The target is the UPF0342 protein ANASTE_00866 from Anaerofustis, or possibly one domain of it: MNVYDKANDLAKAIKESDEFKRYKDAAVKVDQNEEHKKMIKNFMDFQYEFYLAQMKGEQPDEKRVEEFNVLYSTISNITDIKEFMEAQMYFARLMEDIQKTVAEASDTGLAFLNELVGK

The starting design is a 73-residue minibinder: SEEETRRIERFLASLPPEVRQFLEENPDLLEEIKRVIRSGAREEFEEAADLVRERAPDDMRAELIIWFAKRAL

The predicted pose of the binder on its target:
Amino acid sequence: MNVYDKANDLAKAIKESDEFKRYKDAAVKVDQNEEHKKMIKNFMDFQYEFYLAQMKGEQPDEKRVEEFNVLYSTISNITDIKEFMEAQMYFARLMEDIQKTVAEASDTGLAFLNELVGK
Amino acid sequence: SEEETRRIERFLASLPPEVRQFLEENPDLLEEIKRVIRSGAREEFEEAADLVRERAPDDMRAELIIWFAKRAL
């Protein structure tokens, strides 16, 4: 069994997955509209801004929360953008699940390795 | 604890109000999410995420809730 052959098979399976096809089809539609691309960027910027506030132990600014909600409402009514955001999130979950499976294969189960990282 | 309570409060504050309202209207789901944020247990988080996906009115609300909840762990 060749590990690299199996990695190539996995890459092919990802490319042929319904999750990737959905994501790619949605991305192509959005790529055709500069205003839609700006809205997506703005939404992701808000999403990350509020994540950073969480990390700092801060509440988000009320005016920014209202702006985020308005953008959320707008995007929810634009089919191509909503589909892109949903497809992207679904594909990211698939990739995270795959990464977890691969990472579990490298767990030696050796207690001394856990002790080296202070666990 | 107070830190766990603050993490939950920041999680809720980060959601668009319309998405937060969905959780407020589904208090059993909200309490399950709070429990998992308090515990930090990844396996329990995946079960709560599946429940959110089943109950949410669309995938976008579901995945936003899950995204912010995961970052509150």

The site is mostly helical. It includes a stretch rich in aromatic and other nonpolar residues (the target's F43, F50, Y51, F68, Y72 and M89), a loop from G57 to P60, and charged residues such as K82, E86, R93 and E96. The binder lays its fifth helix across this surface, with further contacts from helices 1, 2 and 4.

Every structure and binding effect here is a computational prediction, with no experimental measurement behind it. Each variant mutates the working design, the best binder so far, and is compared with it.

## Variant 1: R61M

In helix 5, R61M replaces an arginine that hydrogen bonds to the target's Y72. Predicted binding is stronger, and the mutation joins the working design.

Methionine only grazes Y72, so no new contact explains the gain. The hydrogen bond appears dispensable.

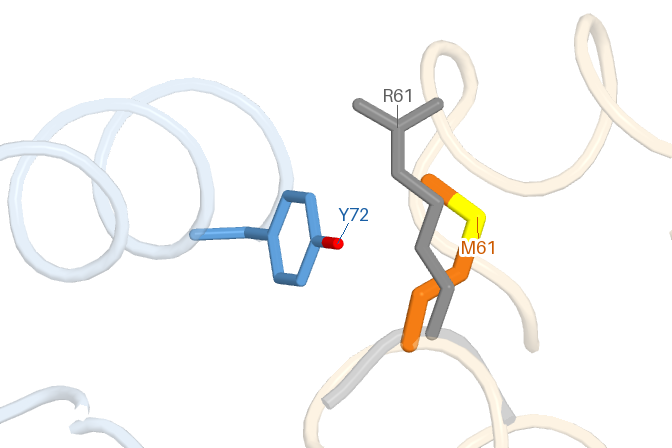
R61M beside the target's Y72, with the old side chain in gray, the new one in orange and target residues in blue. Throughout, dashed lines are the polar contacts of just the one model drawn; the discussion ignores those that don't recur across predictions.

## Variant 2: E63I

The binder's E63, also in helix 5, rests against the target's M89 and forms a salt bridge with R93. E63I is expected to reduce affinity sharply and is dropped.

The variant cannot be placed reliably on the target. Isoleucine could suit a methionine neighbor, but it offers R93 no countercharge, which may be the decisive loss.

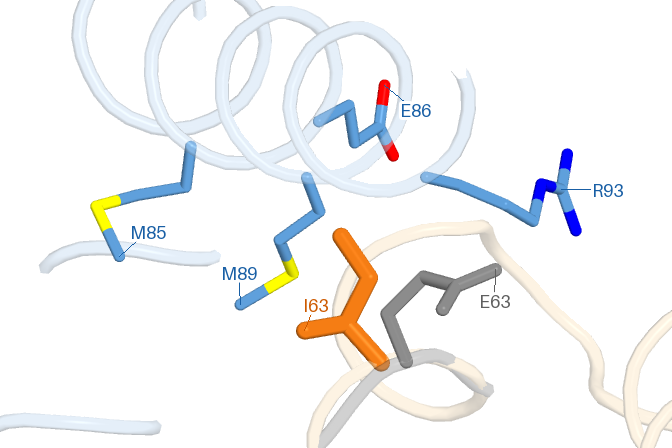
E63I overlaid on the earlier pose, near the target's M89 and R93.

## Variant 3: F68H

F68H changes a helix 5 residue that contacts the target's Q47, F50 and F68, and makes a hydrogen bond with Q54 involving the backbone. The result is far inferior by the score, so phenylalanine stays.

No convincing binding mode emerges. Histidine is smaller and more polar, and probably a poor partner for the target's phenylalanines.

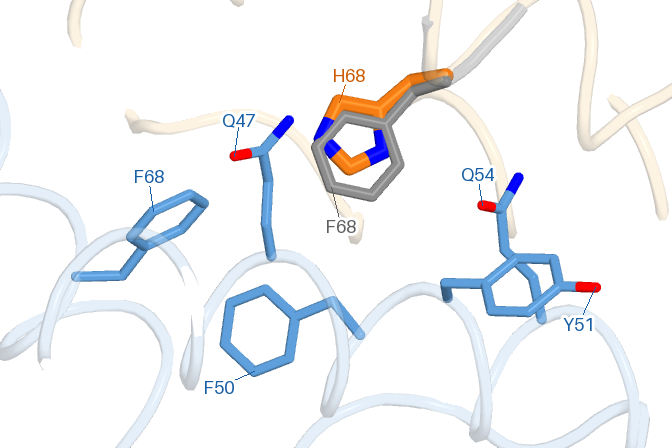
F68H overlaid on the earlier pose, among the target's Q47, F50, Q54 and F68.

## Variant 4: R10K, R53E and M60Y

R10K alters a helix 1 contact with the target's Q54, G57 and E58. R53E reverses a helix 4 charge near the target's R93. M60Y replaces a helix 5 methionine nestled among the target's Y72, I75, S76, K82, M85 and E86. Predicted binding is much weaker, and the set is discarded.

The pose becomes uncertain. A rigid tyrosine may not fit where flexible methionine does, but no single mutation can be blamed.

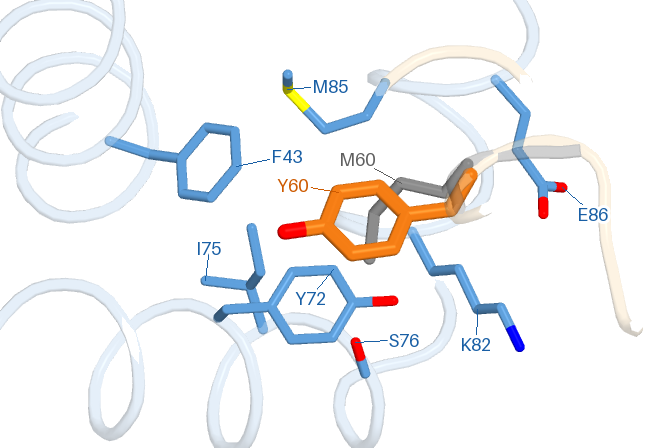
M60Y overlaid on the earlier pose, with the target's F43, Y72, I75, K82 and M85.

## Variant 5: R10T, S14V and D58W

R10T shortens the side chain lying along the target's Q54, G57 and E58. S14V changes a helix 1 serine that brushes F50, Q54, P60 and F68 on the target, while D58W removes a loop's salt bridge to the target's K82. This variant is expected to be a far weaker binder and is set aside.

It has no dependable pose. Losing the arginine's reach or the aspartate's charge could each contribute.

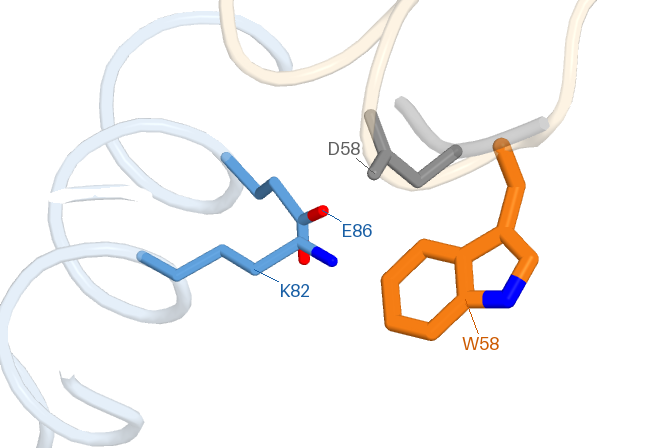
D58W overlaid on the earlier pose, beside the target's K82 and E86.

## Variant 6: P16V

The binder's P16, in the loop before helix 2, sits against the target's F68, N69 and Y72. With P16V, predicted binding is much weaker, so proline is retained.

Valine touches the same residues, although the binder's L64 loses contact with the target's Q47. The contacts explain little here; proline's rigid ring may help hold the loop in shape.

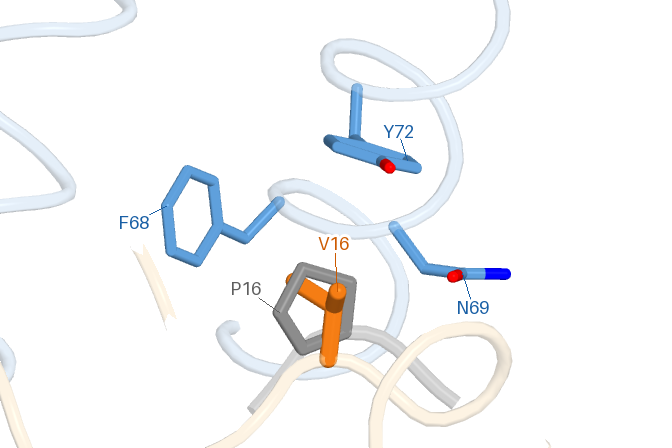
P16V against the target's F68, N69 and Y72.

## Variant 7: P17R, R53E and D59E

P17R replaces a helix 2 proline touching the target's V65 and N69. R53E changes the arginine near the target's R93, and D59E lengthens a helix 5 acid lying against the target's E86. Together they are expected to enhance affinity greatly, and all are carried forward.

Each new residue forms a salt bridge: R17 with the target's E66, E53 with R93, and E59 with R22, though E59 remains near the like-charged E86. The binder's I66 also gains contact with R93, while its F68 loses the hydrogen bond with Q54.

Better charge matching is the likely reason, but the credit cannot be divided. R53E also appeared in variant 4, a reminder that a group's outcome says little about each member.

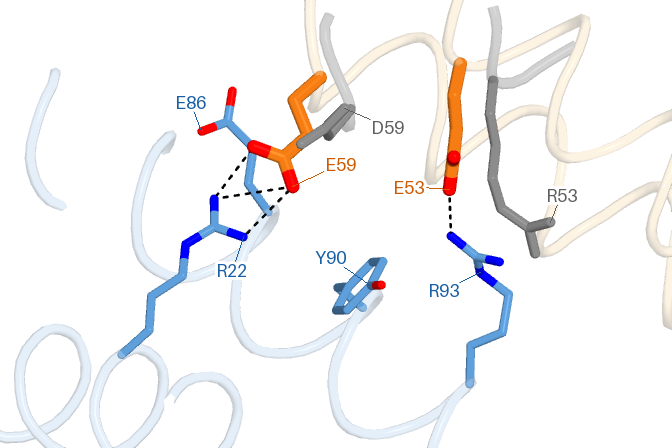
D59E and R53E with the target's R22, E86, Y90 and R93.

## Variant 8: K70A

K70A trims a helix 5 lysine that forms salt bridges with the target's E96 and D97. By the score it is far inferior, and lysine stays.

Alanine makes no stable target contact, and the binder's M60 loses touch with the target's M85. The acidic pair probably needs a long, positive partner.

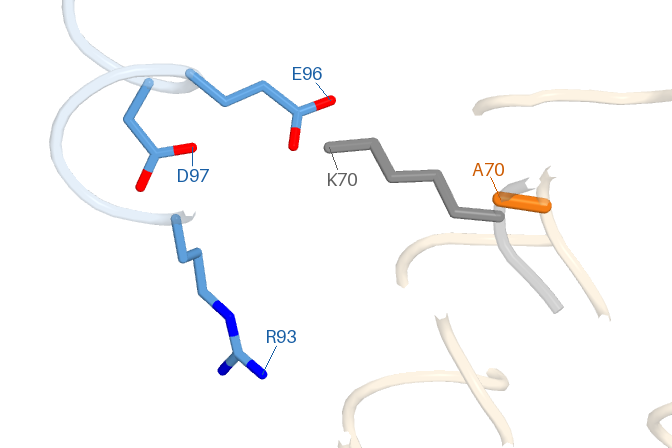
K70A near the target's R93, E96 and D97.

## Variant 9: M60Q

The binder's M60 fits among the target's F43, Y72, I75, K82, M85 and E86, with a backbone hydrogen bond to E86. M60Q is expected to reduce affinity severely and is not kept.

The binder's placement becomes unreliable. Glutamine is close to methionine in size, so its polar amide is the likely problem in this largely nonpolar pocket.

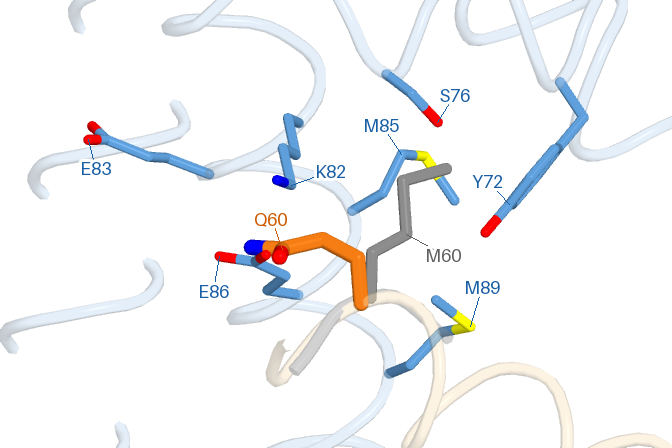
M60Q overlaid on the earlier pose, near the target's Y72, K82, M85 and M89.

## Variant 10: S14M

S14M enlarges a helix 1 serine that now contacts the target's F50. The variant is expected to be a stronger binder and becomes the working design.

Methionine reaches the target's F50, A53, Q54 and P60, apparently filling space that serine leaves empty. Nearby, the binder's R7 and R10 gain hydrogen bonds with Q54, and R10 adds one to the backbone of G57. These gains seem to outweigh lost packing between the binder's E18, D58 and W67 and the target's Y72, K82 and Y51, respectively.

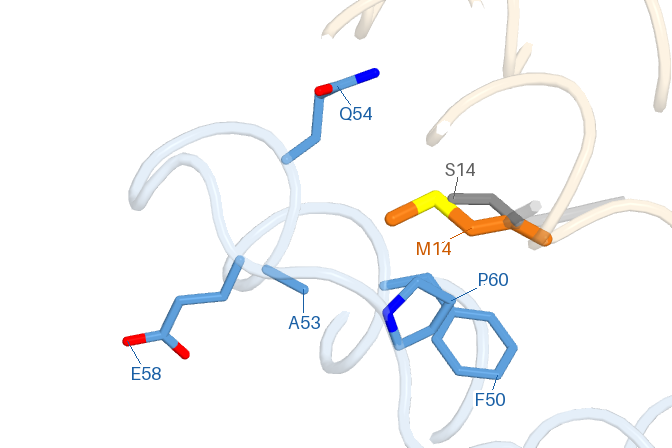
S14M among the target's F50, A53, Q54 and P60.

## Variant 11: R7F

R7F replaces the helix 1 arginine that has a backbone hydrogen bond with the target's Q54. Predicted binding is far weaker, and the working design stands.

Phenylalanine hardly reaches Q54, and the binder's R10 loses its hydrogen bonds to Q54 and G57. Some packing returns elsewhere, but apparently too little to offset the disturbance at helix 1.

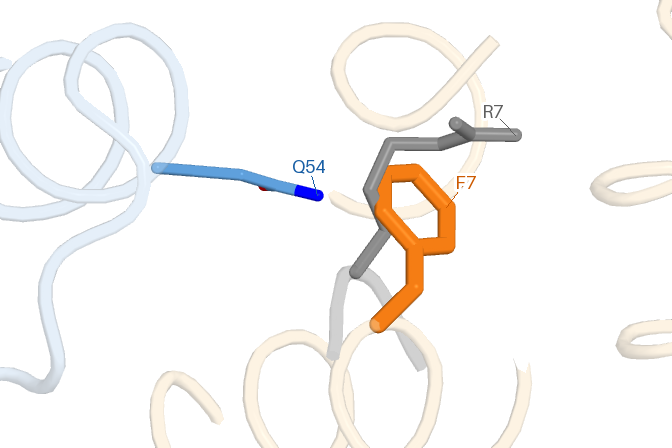
R7F beside the target's Q54.

## Variant 12: D58T, E59R and M61F

D58T and E59R replace acids paired with the target's K82 and R22, respectively, both also close to E86. M61F changes the methionine that skims the target's Y72. The combination is expected to be a much weaker binder and is dropped.

Its pose is uncertain. Removing both acids and putting an arginine near R22 plausibly spoils the charge match, though phenylalanine may contribute too.

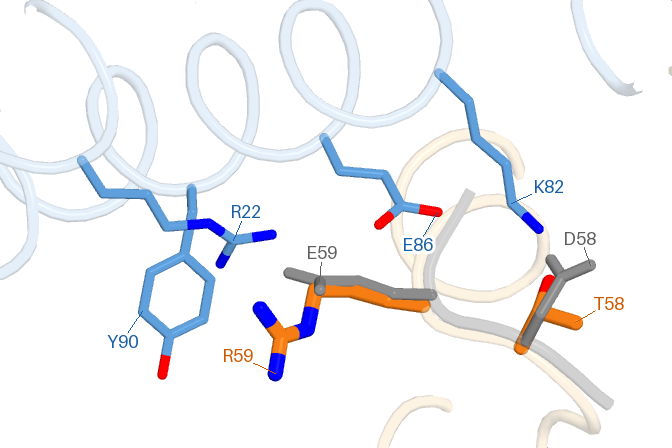
E59R and D58T with the target's R22, K82, E86 and Y90.

## Variant 13: L64A, I66Y and F68V

In helix 5, L64A shrinks a leucine touching the target's F43, F68 and Y72. I66Y changes a contact with the target's R93, and F68V removes the ring set against the target's F50 and F68. This variant is far inferior by the score and goes no further.

No reliable pose is found. Alanine and valine probably leave gaps against the aromatic surface, while tyrosine's effect cannot be separated out.

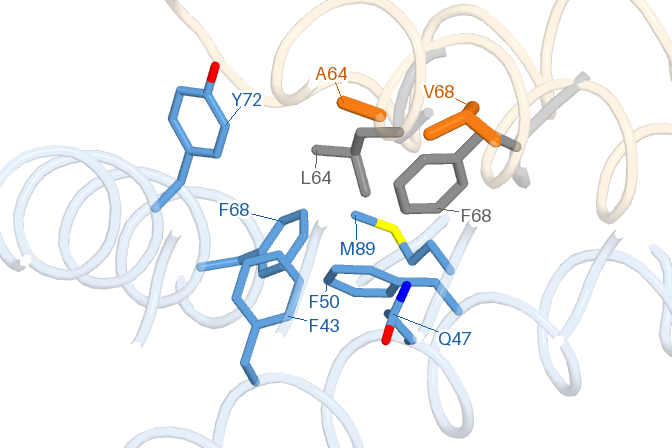
L64A and F68V overlaid on the earlier pose, facing the target's F43, F50, F68 and Y72.

## Variant 14: R10T, P16L and E63Y

R10T removes the arginine hydrogen bonded to the target's Q54 and G57. P16L replaces the proline against the target's F68 and Y72, and E63Y the glutamate that touches M89 and Y90 and pairs with R93. Predicted binding weakens greatly, so none is adopted.

The complex cannot be modelled with confidence. Earlier single mutations at positions 16 and 63 were costly, so several losses may be adding up.

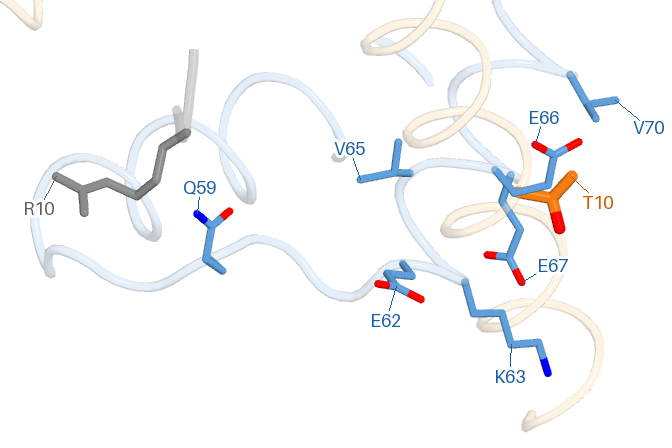
R10T overlaid on the earlier pose, with the target's Q59, E62, V65 and E66.

## Variant 15: E63K, F68E and A72D

E63K reverses the charge paired with the target's R93. F68E puts an acid in place of the ring touching the target's F50 and F68, and A72D changes an alanine that just brushes the target's Q54. The trio is expected to reduce affinity heavily and is rejected.

The binder shifts. Its K63 still touches M89 and Y90 but loses the salt bridge, E68 trades aromatic packing for a hydrogen bond to Q47, and D72 finds no lasting partner. Helix 1 makes new contacts but loses its hydrogen bonds to Q54 and G57. A poorer match to both R93 and the aromatic surface is the likely cause.

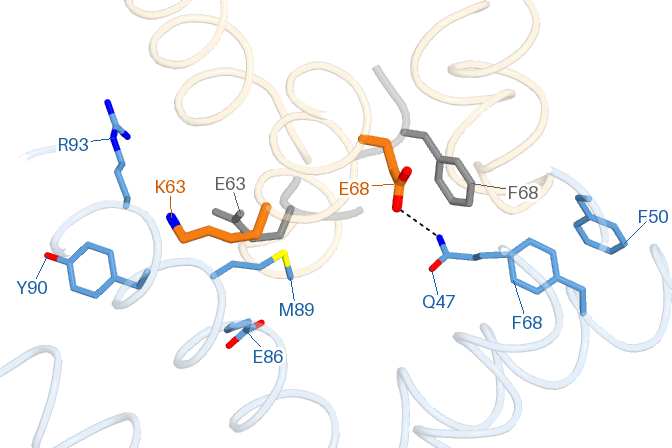
E63K and F68E with the target's Q47, F50, F68, M89 and R93.

## Variant 16: A13F, W67L and F68Y

A13F enlarges a helix 1 alanine touching the target's P60. W67L replaces a helix 5 tryptophan against the target's Q47, and F68Y adds a hydroxyl to the ring facing the target's F50 and F68. The variant is expected to be a far weaker binder and is left behind.

The binder's F13 reaches V65 as well as P60, but its L67 and Y68 only graze Q47, and helix 1 loses its hydrogen bonds to Q54 and G57. The added contact seems a poor trade for the lost aromatic packing.

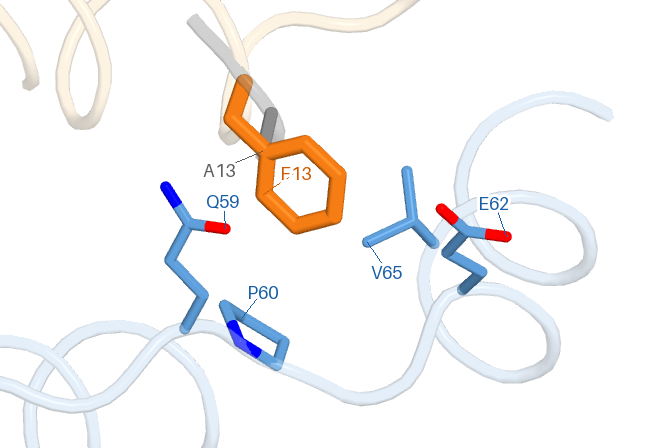
A13F near the target's Q59, P60, E62 and V65.

## Variant 17: M60Q

M60Q returns, now in the design carrying M14, where the binder's M60 touches the target's F43, Y72, K82, M85, E86 and M89. Predicted binding is again much weaker, and methionine stays.

As before, the pose is unreliable, which supports the inference that this pocket prefers a nonpolar side chain.

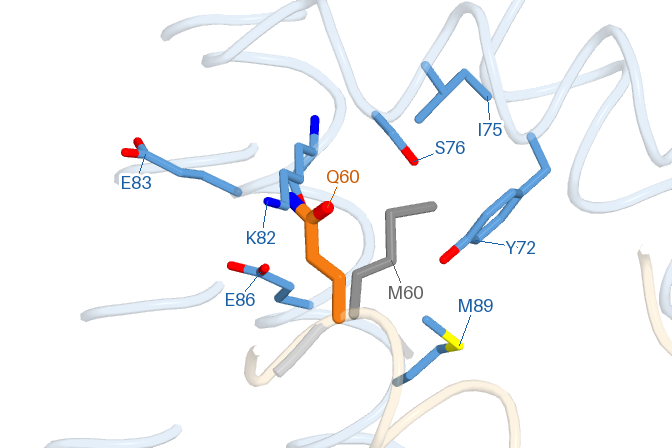
M60Q overlaid on the earlier pose, near the target's Y72, I75, K82, E86 and M89.

## Variant 18: R7P

R7P puts proline at the position that has a backbone hydrogen bond with the target's Q54. It is inferior by the score and is not kept.

That bond disappears and proline barely reaches Q54, although the binder's D58 regains packing with the target's K82. Both replacements for R7 lose the bond, suggesting that arginine helps seat this end of helix 1.

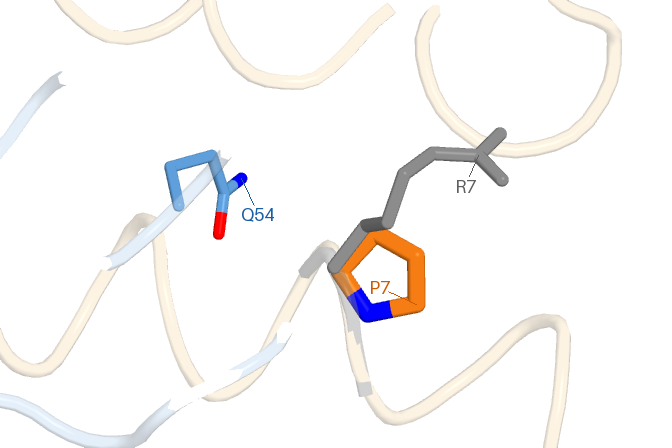
R7P beside the target's Q54.

## The final design

The best design overall is variant 10, which carries S14M, P17R, R53E, D59E and R61M: SEEETRRIERFLAMLPREVRQFLEENPDLLEEIKRVIRSGAREEFEEAADLVEERAPDEMMAELIIWFAKRAL

Its predicted binding is much stronger than that of the starting design, and its interface is modelled with confidence.

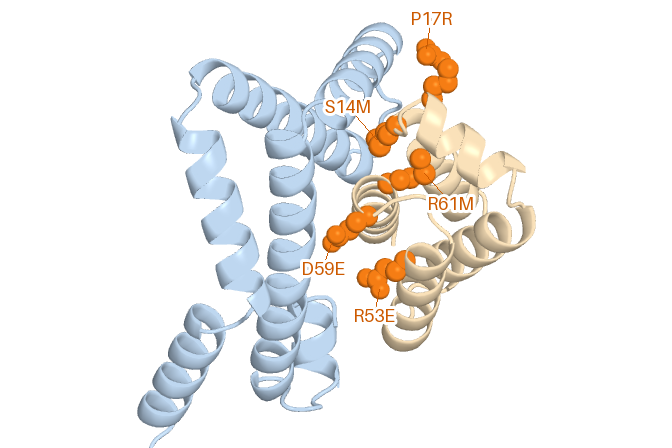
The final complex, with the target in pale blue, the binder in pale orange and side chains that differ from the start as orange spheres.

## What this target wants

The predictions favor a nonpolar center. On the binder, that means methionine at 60 in the pocket by the target's F43, Y72 and M85, phenylalanine at 68 against the target's F50 and F68, and proline at 16. L64 and W67 extend this surface, though neither was mutated alone. Methionine at 14 adds packing beside the target's P60, and R7 and R10 hold helix 1 against Q54 and the adjoining loop.

Around that center, the predictions favor matched charges. The clearest cases are the binder's E63 facing R93 and K70 facing E96 and D97. Its R17, E53 and E59, pairing with the target's E66, R93 and R22, are supported as a group, and its D58 pairs with K82. At binder position 61, methionine is preferred to arginine despite making little contact.

The changes to avoid, by these predictions, are polar or smaller side chains at binder positions 60 and 68, loss of the charges at 63 and 70, and replacement of P16 or R7.